Designing a minibinder against a cold shock domain

The binder covers a face of a cold shock domain-containing protein from Gammaproteobacteria where the strands expose a cluster of phenylalanines, bordered by lysine-bearing loops. It is a 73-residue minibinder that lays two helices across this surface. All structures and binding effects here are computed estimates that only experiment could confirm.

Target sequence: MEDPEYYKGIINTYNHLKGFGFIRREKGKDVFFFFEDFIERNANITIGDTVKFIIEKKPKGPRAFKIEVVSGIDQH

Starting binder: QNFNLPPGPAADALAMLRMIEQHVDDPDDYLGLAQDAVDHNGKKARSERDMRELRQVSRLGVRRSRELARARQ

Here is the predicted structure of the unmutated complex.
């Protein structure tokens, strides 16, 4: 079984009234998300949050899924 | 796009298309996401008018995808 590729990014835009936004990556295109696709129920989604996620084309376009906020900036 | 839609599922879908346009320049990705946005908001449709307006937004998404494809050349 292949593990899905996880990406990291920063919440770049978020419409909290409509429940959607985009995640900005250092490399790659911005990735669309719906708030329902966060793993944590009732996640407090804030612009600037660092998140990890997978990308799937379901049902049609590329979207972020299994999204979770990662701990603060790790210096490496 | 200066679509004037009353509040409702079609207006919500249109707002999503406008944000998708600001972030996505690949016409196939745009079209898929635009269709996803229409389908997502279609679950909220309560009337024939809602459905007609959603179909208008869907057609706009197809047109915008084609415009993006031409602009890439």
């Amino acid at each position: 079984m292949e593990d899905p590729e996880y990406y990291k990014g920063i919440i770049n835009t978020y419409n909290h009234l409509k429940g959607f936004g985009f995640i900005r990556r250092e490399k790659g295109k911005d990735v669309f998300f719906f708030f329902e696709d966060f793993i944590e129920r009732n996640a407090n989604i804030t612009i600037g949050d660092t998140v990890k996620f997978i990308i799937e084309k379901k049902p049609k376009g590329p979207r972020a899924f299994k999204i979770e906020v990662v701990s603060g900036i790790d210096q490496h | 796009q200066n679509f004037n839609l009353p509040p409702g599922p079609a207006a919500d879908a249109l707002a999503m298309l406008r944000m998708i346009e600001q972030h996505v320049d690949d016409p196939d990705d745009y079209l898929g996401l635009a269709q996803d946005a229409v389908d997502h908001n279609g679950k909220k449709a309560r009337s024939e008018r809602d459905m007609r307006e959603l179909r208008q937004v869907s057609r706009l998404g197809v047109r915008r995808s084609r415009e993006l494809a031409r602009a890439r050349q």

Each variant is made from the best design so far, the incumbent, and compared with it.

Q35E puts a charge on the binder's second helix, where Gln35 rests against target Lys60. The variant is predicted to perform far worse than the incumbent. No reliable bound arrangement emerges, so contacts cannot explain the result, but an acid beside a lysine is evidently no guarantee of a gain.

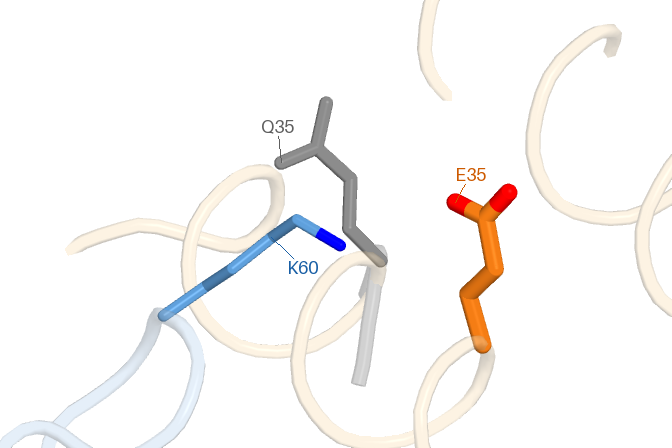
Q35E, laid onto the earlier design's pose near target Lys60, with the old side chain gray, the new one orange and target residues blue. Dashes in these pictures mark polar contacts in a single prediction; the text counts only contacts that most of the models share.

D36Y replaces a second-helix aspartate that touches target Pro59 and Lys60 and hydrogen-bonds to the backbone of Lys60 and Gly61. This counts as a loss for predicted binding. The tyrosine reaches target Phe32 and Phe34 and bonds to Arg63, which apparently does not repay the lost backbone bonds.

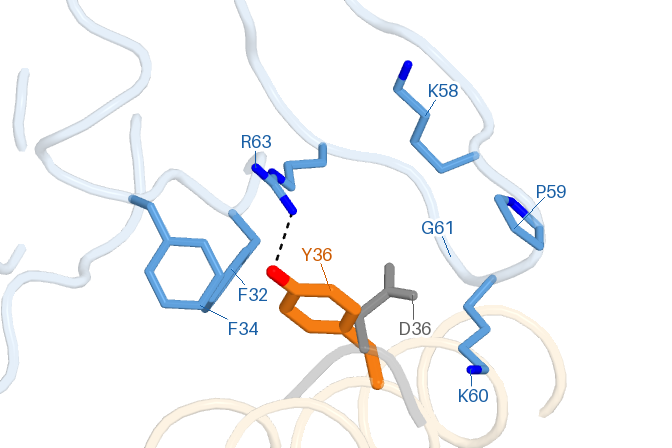
D36Y with target Phe32, Phe34, Lys60, Gly61 and Arg63.

D29E lengthens a second-helix acid that forms salt bridges with target Lys29 and Lys57 and lies against Pro62. The variant is computed to bind much less strongly than the incumbent. Its placement on the target is uncertain. Since the charge is unchanged, reach and geometry probably matter here.

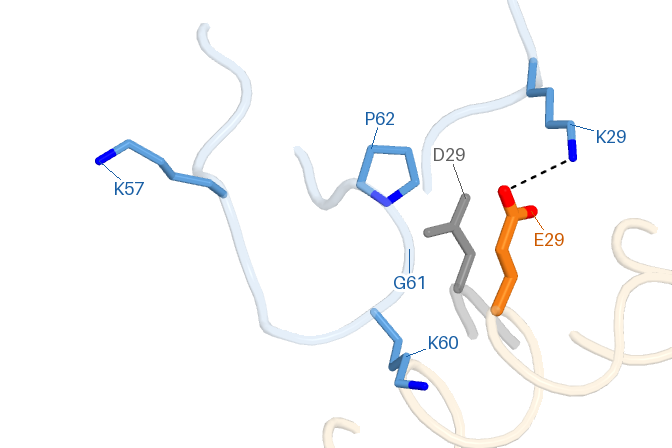
D29E with target Lys29, Lys57 and Pro62.

L33A trims a second-helix leucine nestled among target Phe32, Gly61, Pro62 and Arg63. With this substitution, affinity is expected to fall sharply. The model finds no convincing complex, plausibly because alanine leaves a hydrophobic space unfilled.

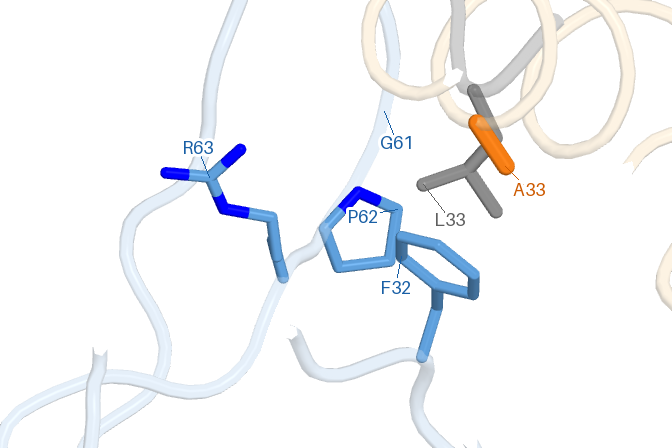
L33A with target Phe32, Gly61, Pro62 and Arg63.

G32Q adds a side chain where the second helix only grazes target Lys60 and Gly61. In the prediction, it performs worse than the incumbent. The glutamine meets Gly61, but binder Gln35 leaves target Lys60, and binder Asp36 loses both target Pro59 and its bond to the Lys60 backbone. The added bulk seems to hold this loop away.

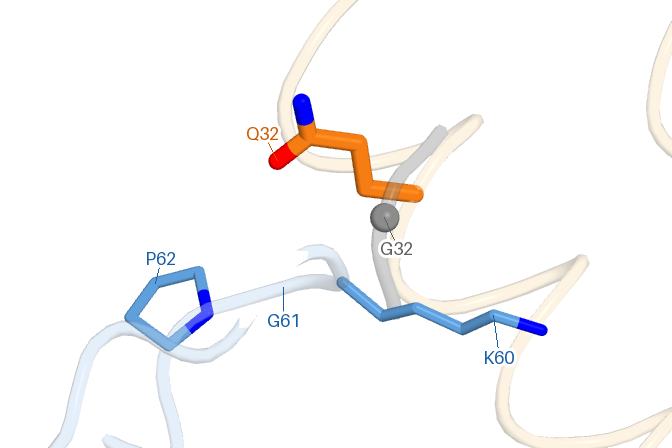
G32Q with target Lys60, Gly61 and Pro62.

D36S puts a small, neutral residue in place of the aspartate that grips the backbone of target Lys60 and Gly61. The modelled effect is a loss for binding. Serine keeps the Lys60 bond but not the one to Gly61. Taken with the tyrosine, this suggests that the loop prefers a carboxylate, whose oxygens can accept bonds from successive backbone amides.

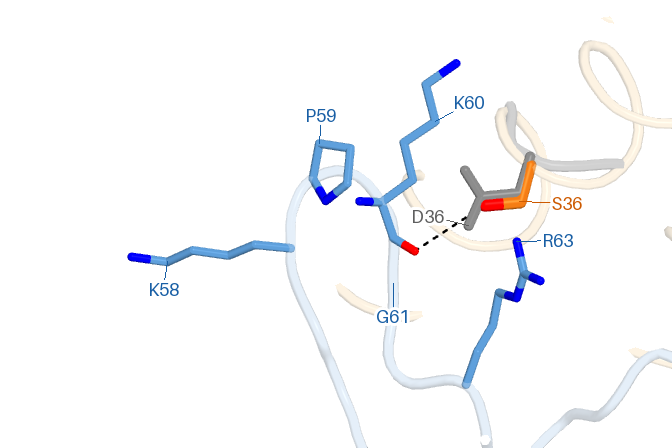
D36S with target Pro59, Lys60, Gly61 and Arg63.

L33W enlarges the leucine lying between target Phe32 and the stretch from Gly61 to Arg63. Predicted binding is far weaker than the incumbent's. Tryptophan extends to target Phe22, while binder Met19 and Val24 lose their hold on that ring. With alanine also faring badly, the space appears to be about leucine-sized.

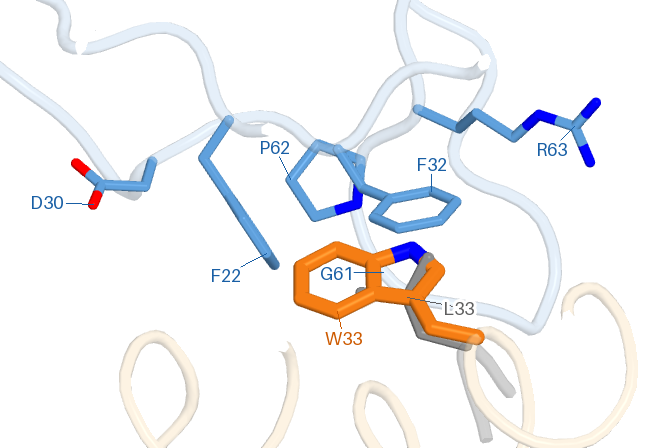
L33W with target Phe22, Phe32, Gly61 and Pro62.

Q35W swaps the glutamine beside target Lys60 for a large aromatic. Affinity is expected to drop steeply. There is no dependable bound structure to interpret, although both substitutions here hint that a slim, neutral amide suits the position.

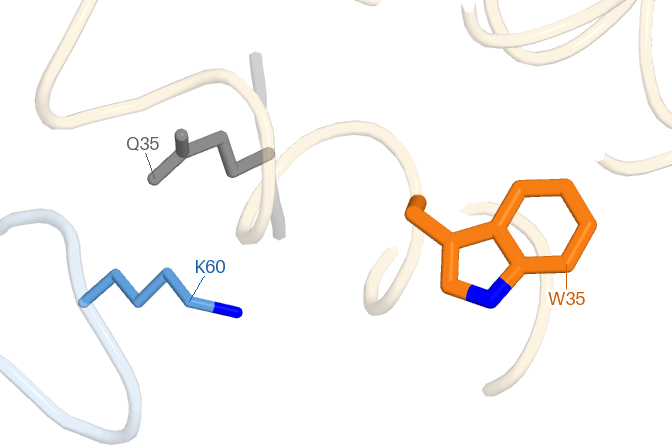
Q35W, laid onto the earlier design's pose, with target Lys60.

D39E lengthens a second-helix aspartate that forms a salt bridge with target Lys60. The variant is predicted to outperform the incumbent and takes its place. Glu39 gives up the bridge and merely brushes target Pro59, while binder Gln35 gains a hydrogen bond to Lys60. The benefit may therefore come indirectly, through a neighbour.

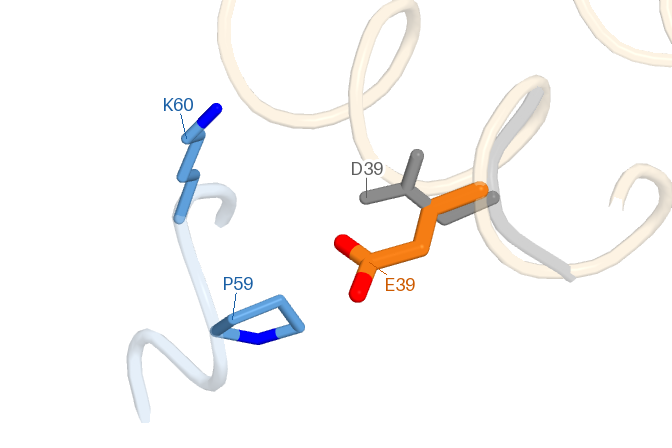
D39E with target Pro59 and Lys60.

M16Y, made with Glu39 in place, changes a first-helix methionine lying on target Phe20 and Phe34. It amounts to a large loss for computed binding. Tyrosine keeps both partners, adds target Phe32 and bonds to the backbone of Lys18. These contacts do not explain the loss, though a rigid ring may be hard to accommodate.

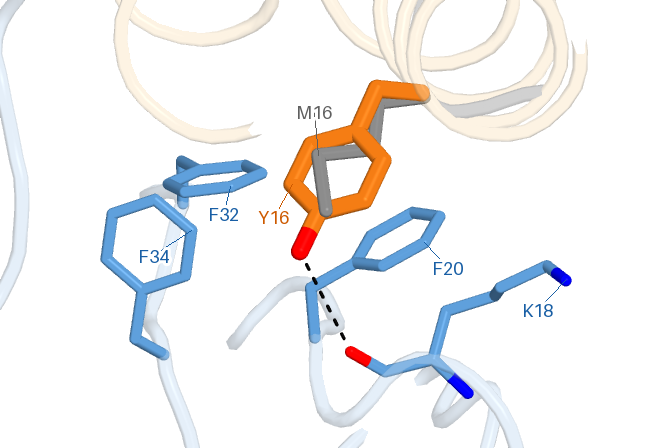
M16Y with target Lys18, Phe20, Phe32 and Phe34.

H40M replaces the second-helix histidine that leans on target Phe34. The variant is modelled as binding less strongly than the incumbent. Methionine still touches Phe34, but binder Ile20 leaves target Phe32 and binder Gln35 loses its bond to target Lys60. A flat ring may seat the helices better than a flexible chain does.

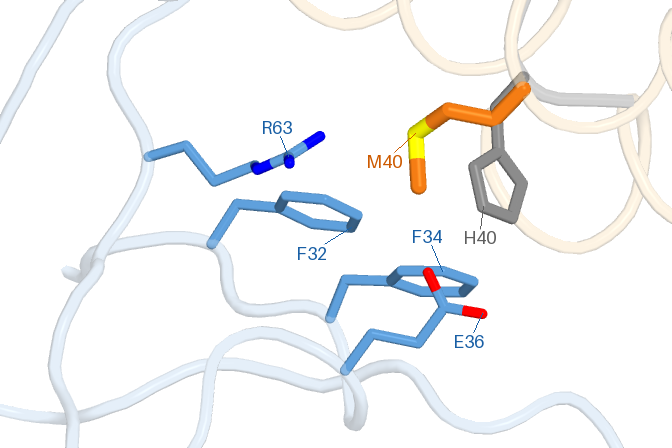
H40M with target Phe32 and Phe34.

D36Y is now made alongside Glu39, again replacing the aspartate bonded to the backbone of target Lys60 and Gly61. Affinity is expected to decrease greatly. Tyrosine turns to target Phe32 and Phe34, and binder Glu39 pairs with Lys60, yet neither seems to make up for the missing backbone bonds.

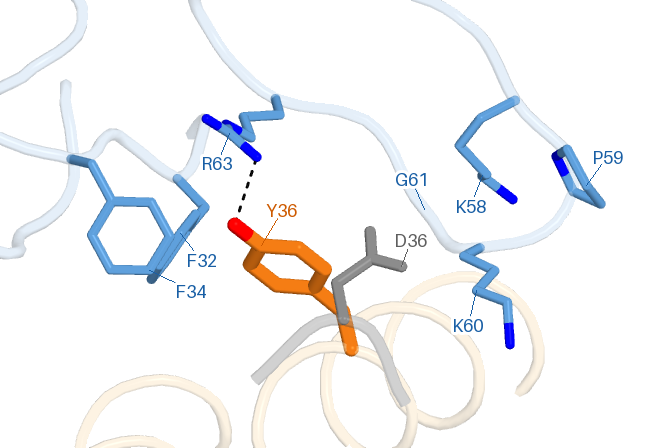
D36Y with target Phe32, Phe34, Pro59, Lys60 and Gly61.

A15E places an acid on the first helix, where alanine scarcely reaches target Phe20. The variant's predicted performance is on par with the incumbent's, and Ala15 stays. Glutamate bonds to target Asn15, pairs with Lys18 and rests on Phe20, while binder His23 loses its contacts with target Thr13. The gains and losses may cancel, and exposed polar pairs often earn little because water competes for them.

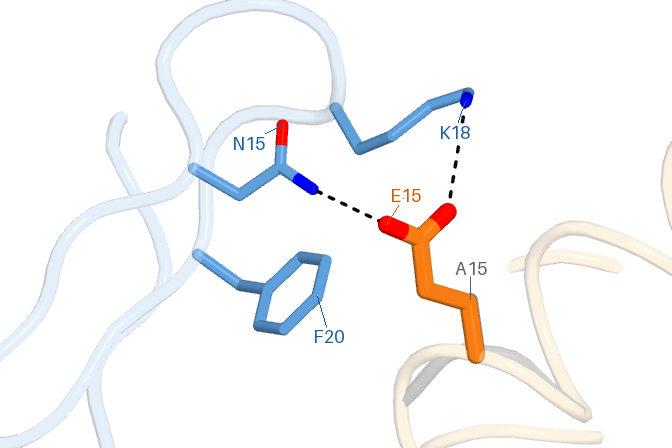
A15E with target Asn15, Lys18 and Phe20.

M16A cuts back the methionine on target Phe20 and Phe34. This is a gain for predicted binding, and the variant becomes the incumbent. Alanine retains only Phe20, but binder Ala15 now meets target Lys18, and binder Leu33 and Asp36 meet target Arg63. A small residue probably lets the helices settle closer, which would also account for the result with tyrosine.

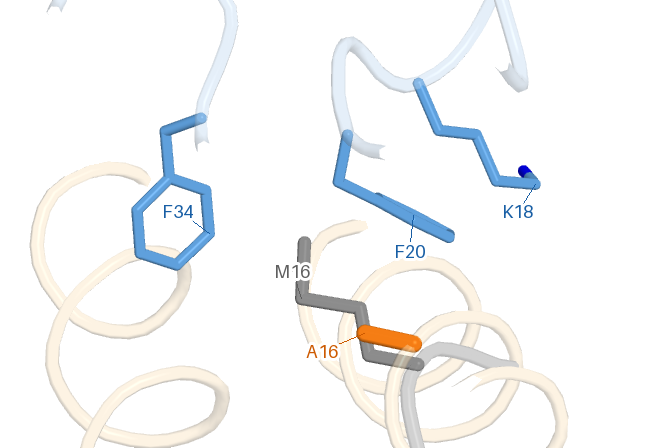
M16A with target Lys18, Phe20 and Phe34.

H23F alters a first-helix histidine that hydrogen-bonds to target Thr13 and Asp30 and lies against Phe22. The variant is computed to bind far less strongly than the incumbent. Phenylalanine touches the same residues but cannot form those bonds, and binder Asp26 loses its salt bridge to target Lys29. This polar edge seems to need the ring nitrogens.

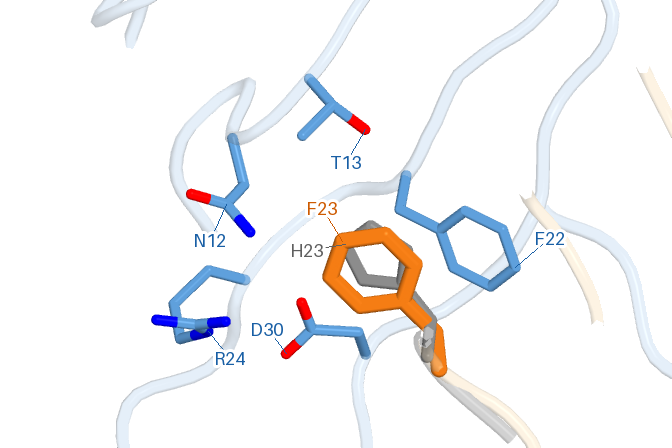
H23F with target Thr13, Phe22 and Asp30.

V24L enlarges a valine in the binder's connecting loop that touches target Phe22. Here affinity is expected to decline severely. Leucine touches the same ring, so the contacts offer no explanation; perhaps the compact, beta-branched valine better supports the turn.

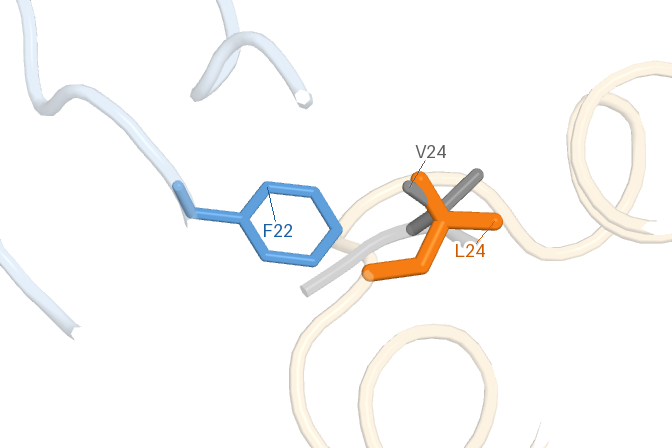
V24L with target Phe22.

N41F installs an aromatic ring on the second helix, where asparagine makes no lasting contact with the target. The variant is predicted to do better than the incumbent and is carried forward. Binder Phe41 lies against target Phe20. Covering more of that hydrophobic surface likely outweighs the packing lost between binder His23 and target Thr13, and between binder Asp36 and target Arg63.

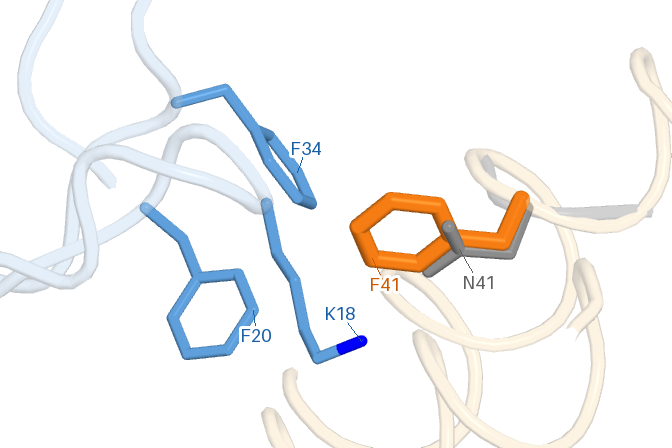
N41F with target Lys18, Phe20 and Phe34.

F41L exchanges that ring on target Phe20 for an aliphatic side chain. It makes little difference to modelled binding, so Phe41 remains. Leucine touches both Phe20 and Phe34 of the target, and binder Gln35 and His40 gain hydrogen bonds to target Lys60 and Glu36, respectively. Hydrophobic cover seems to matter more here than aromaticity.

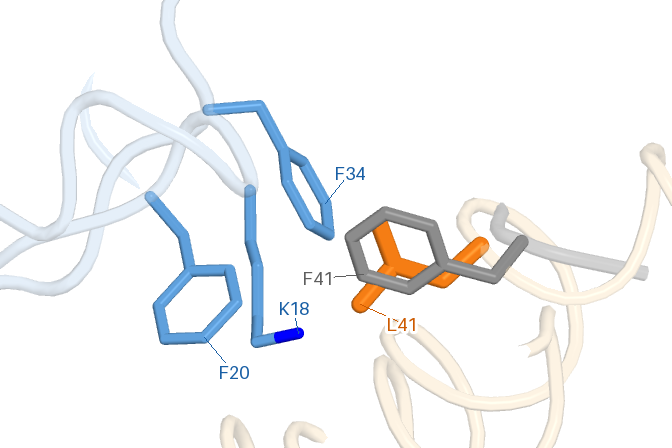
F41L with target Lys18, Phe20 and Phe34.

The best design overall is M16A/D39E/N41F, which is predicted to bind far better than the start and has a confidently modelled interface.

Its sequence: QNFNLPPGPAADALAALRMIEQHVDDPDDYLGLAQDAVEHFGKKARSERDMRELRQVSRLGVRRSRELARARQ

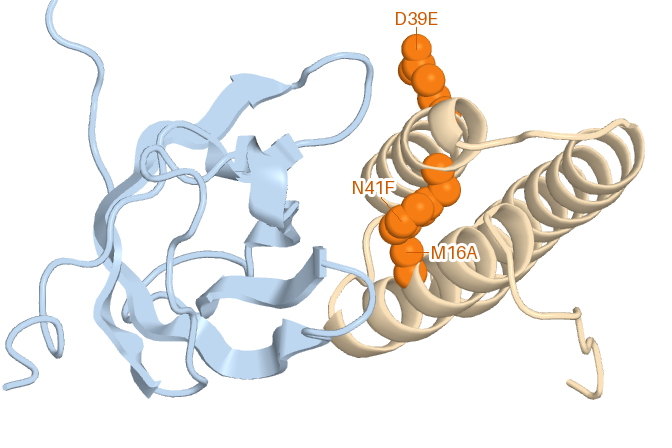
The whole final complex, with the target pale blue, the binder pale orange and the M16A/D39E/N41F side chains as orange spheres.

On this target, the predictions favor a closely fitted hydrophobic layer over Phe20, Phe22, Phe32 and Phe34. The binder supplies it through Met19 and Ile20, a small residue at 16, valine at 24, leucine at 33, the histidine ring at 40, and phenylalanine or leucine at 41.

Around that layer, they favor polar groups of the right shape and reach: binder His23 for target Thr13 and Asp30, the short binder Asp29 for target Lys29, and binder Gln35 and Asp36 for the target's Lys60 loop, with glycine at binder position 32 leaving room. Glutamate is preferred to aspartate at binder position 39. They disfavor large aromatics at binder positions 16, 33, 35 and 36, an emptied space at 33, added length at 24 or 29, and any trade of the hydrogen bonds at 23 or 36 for extra hydrophobic contact.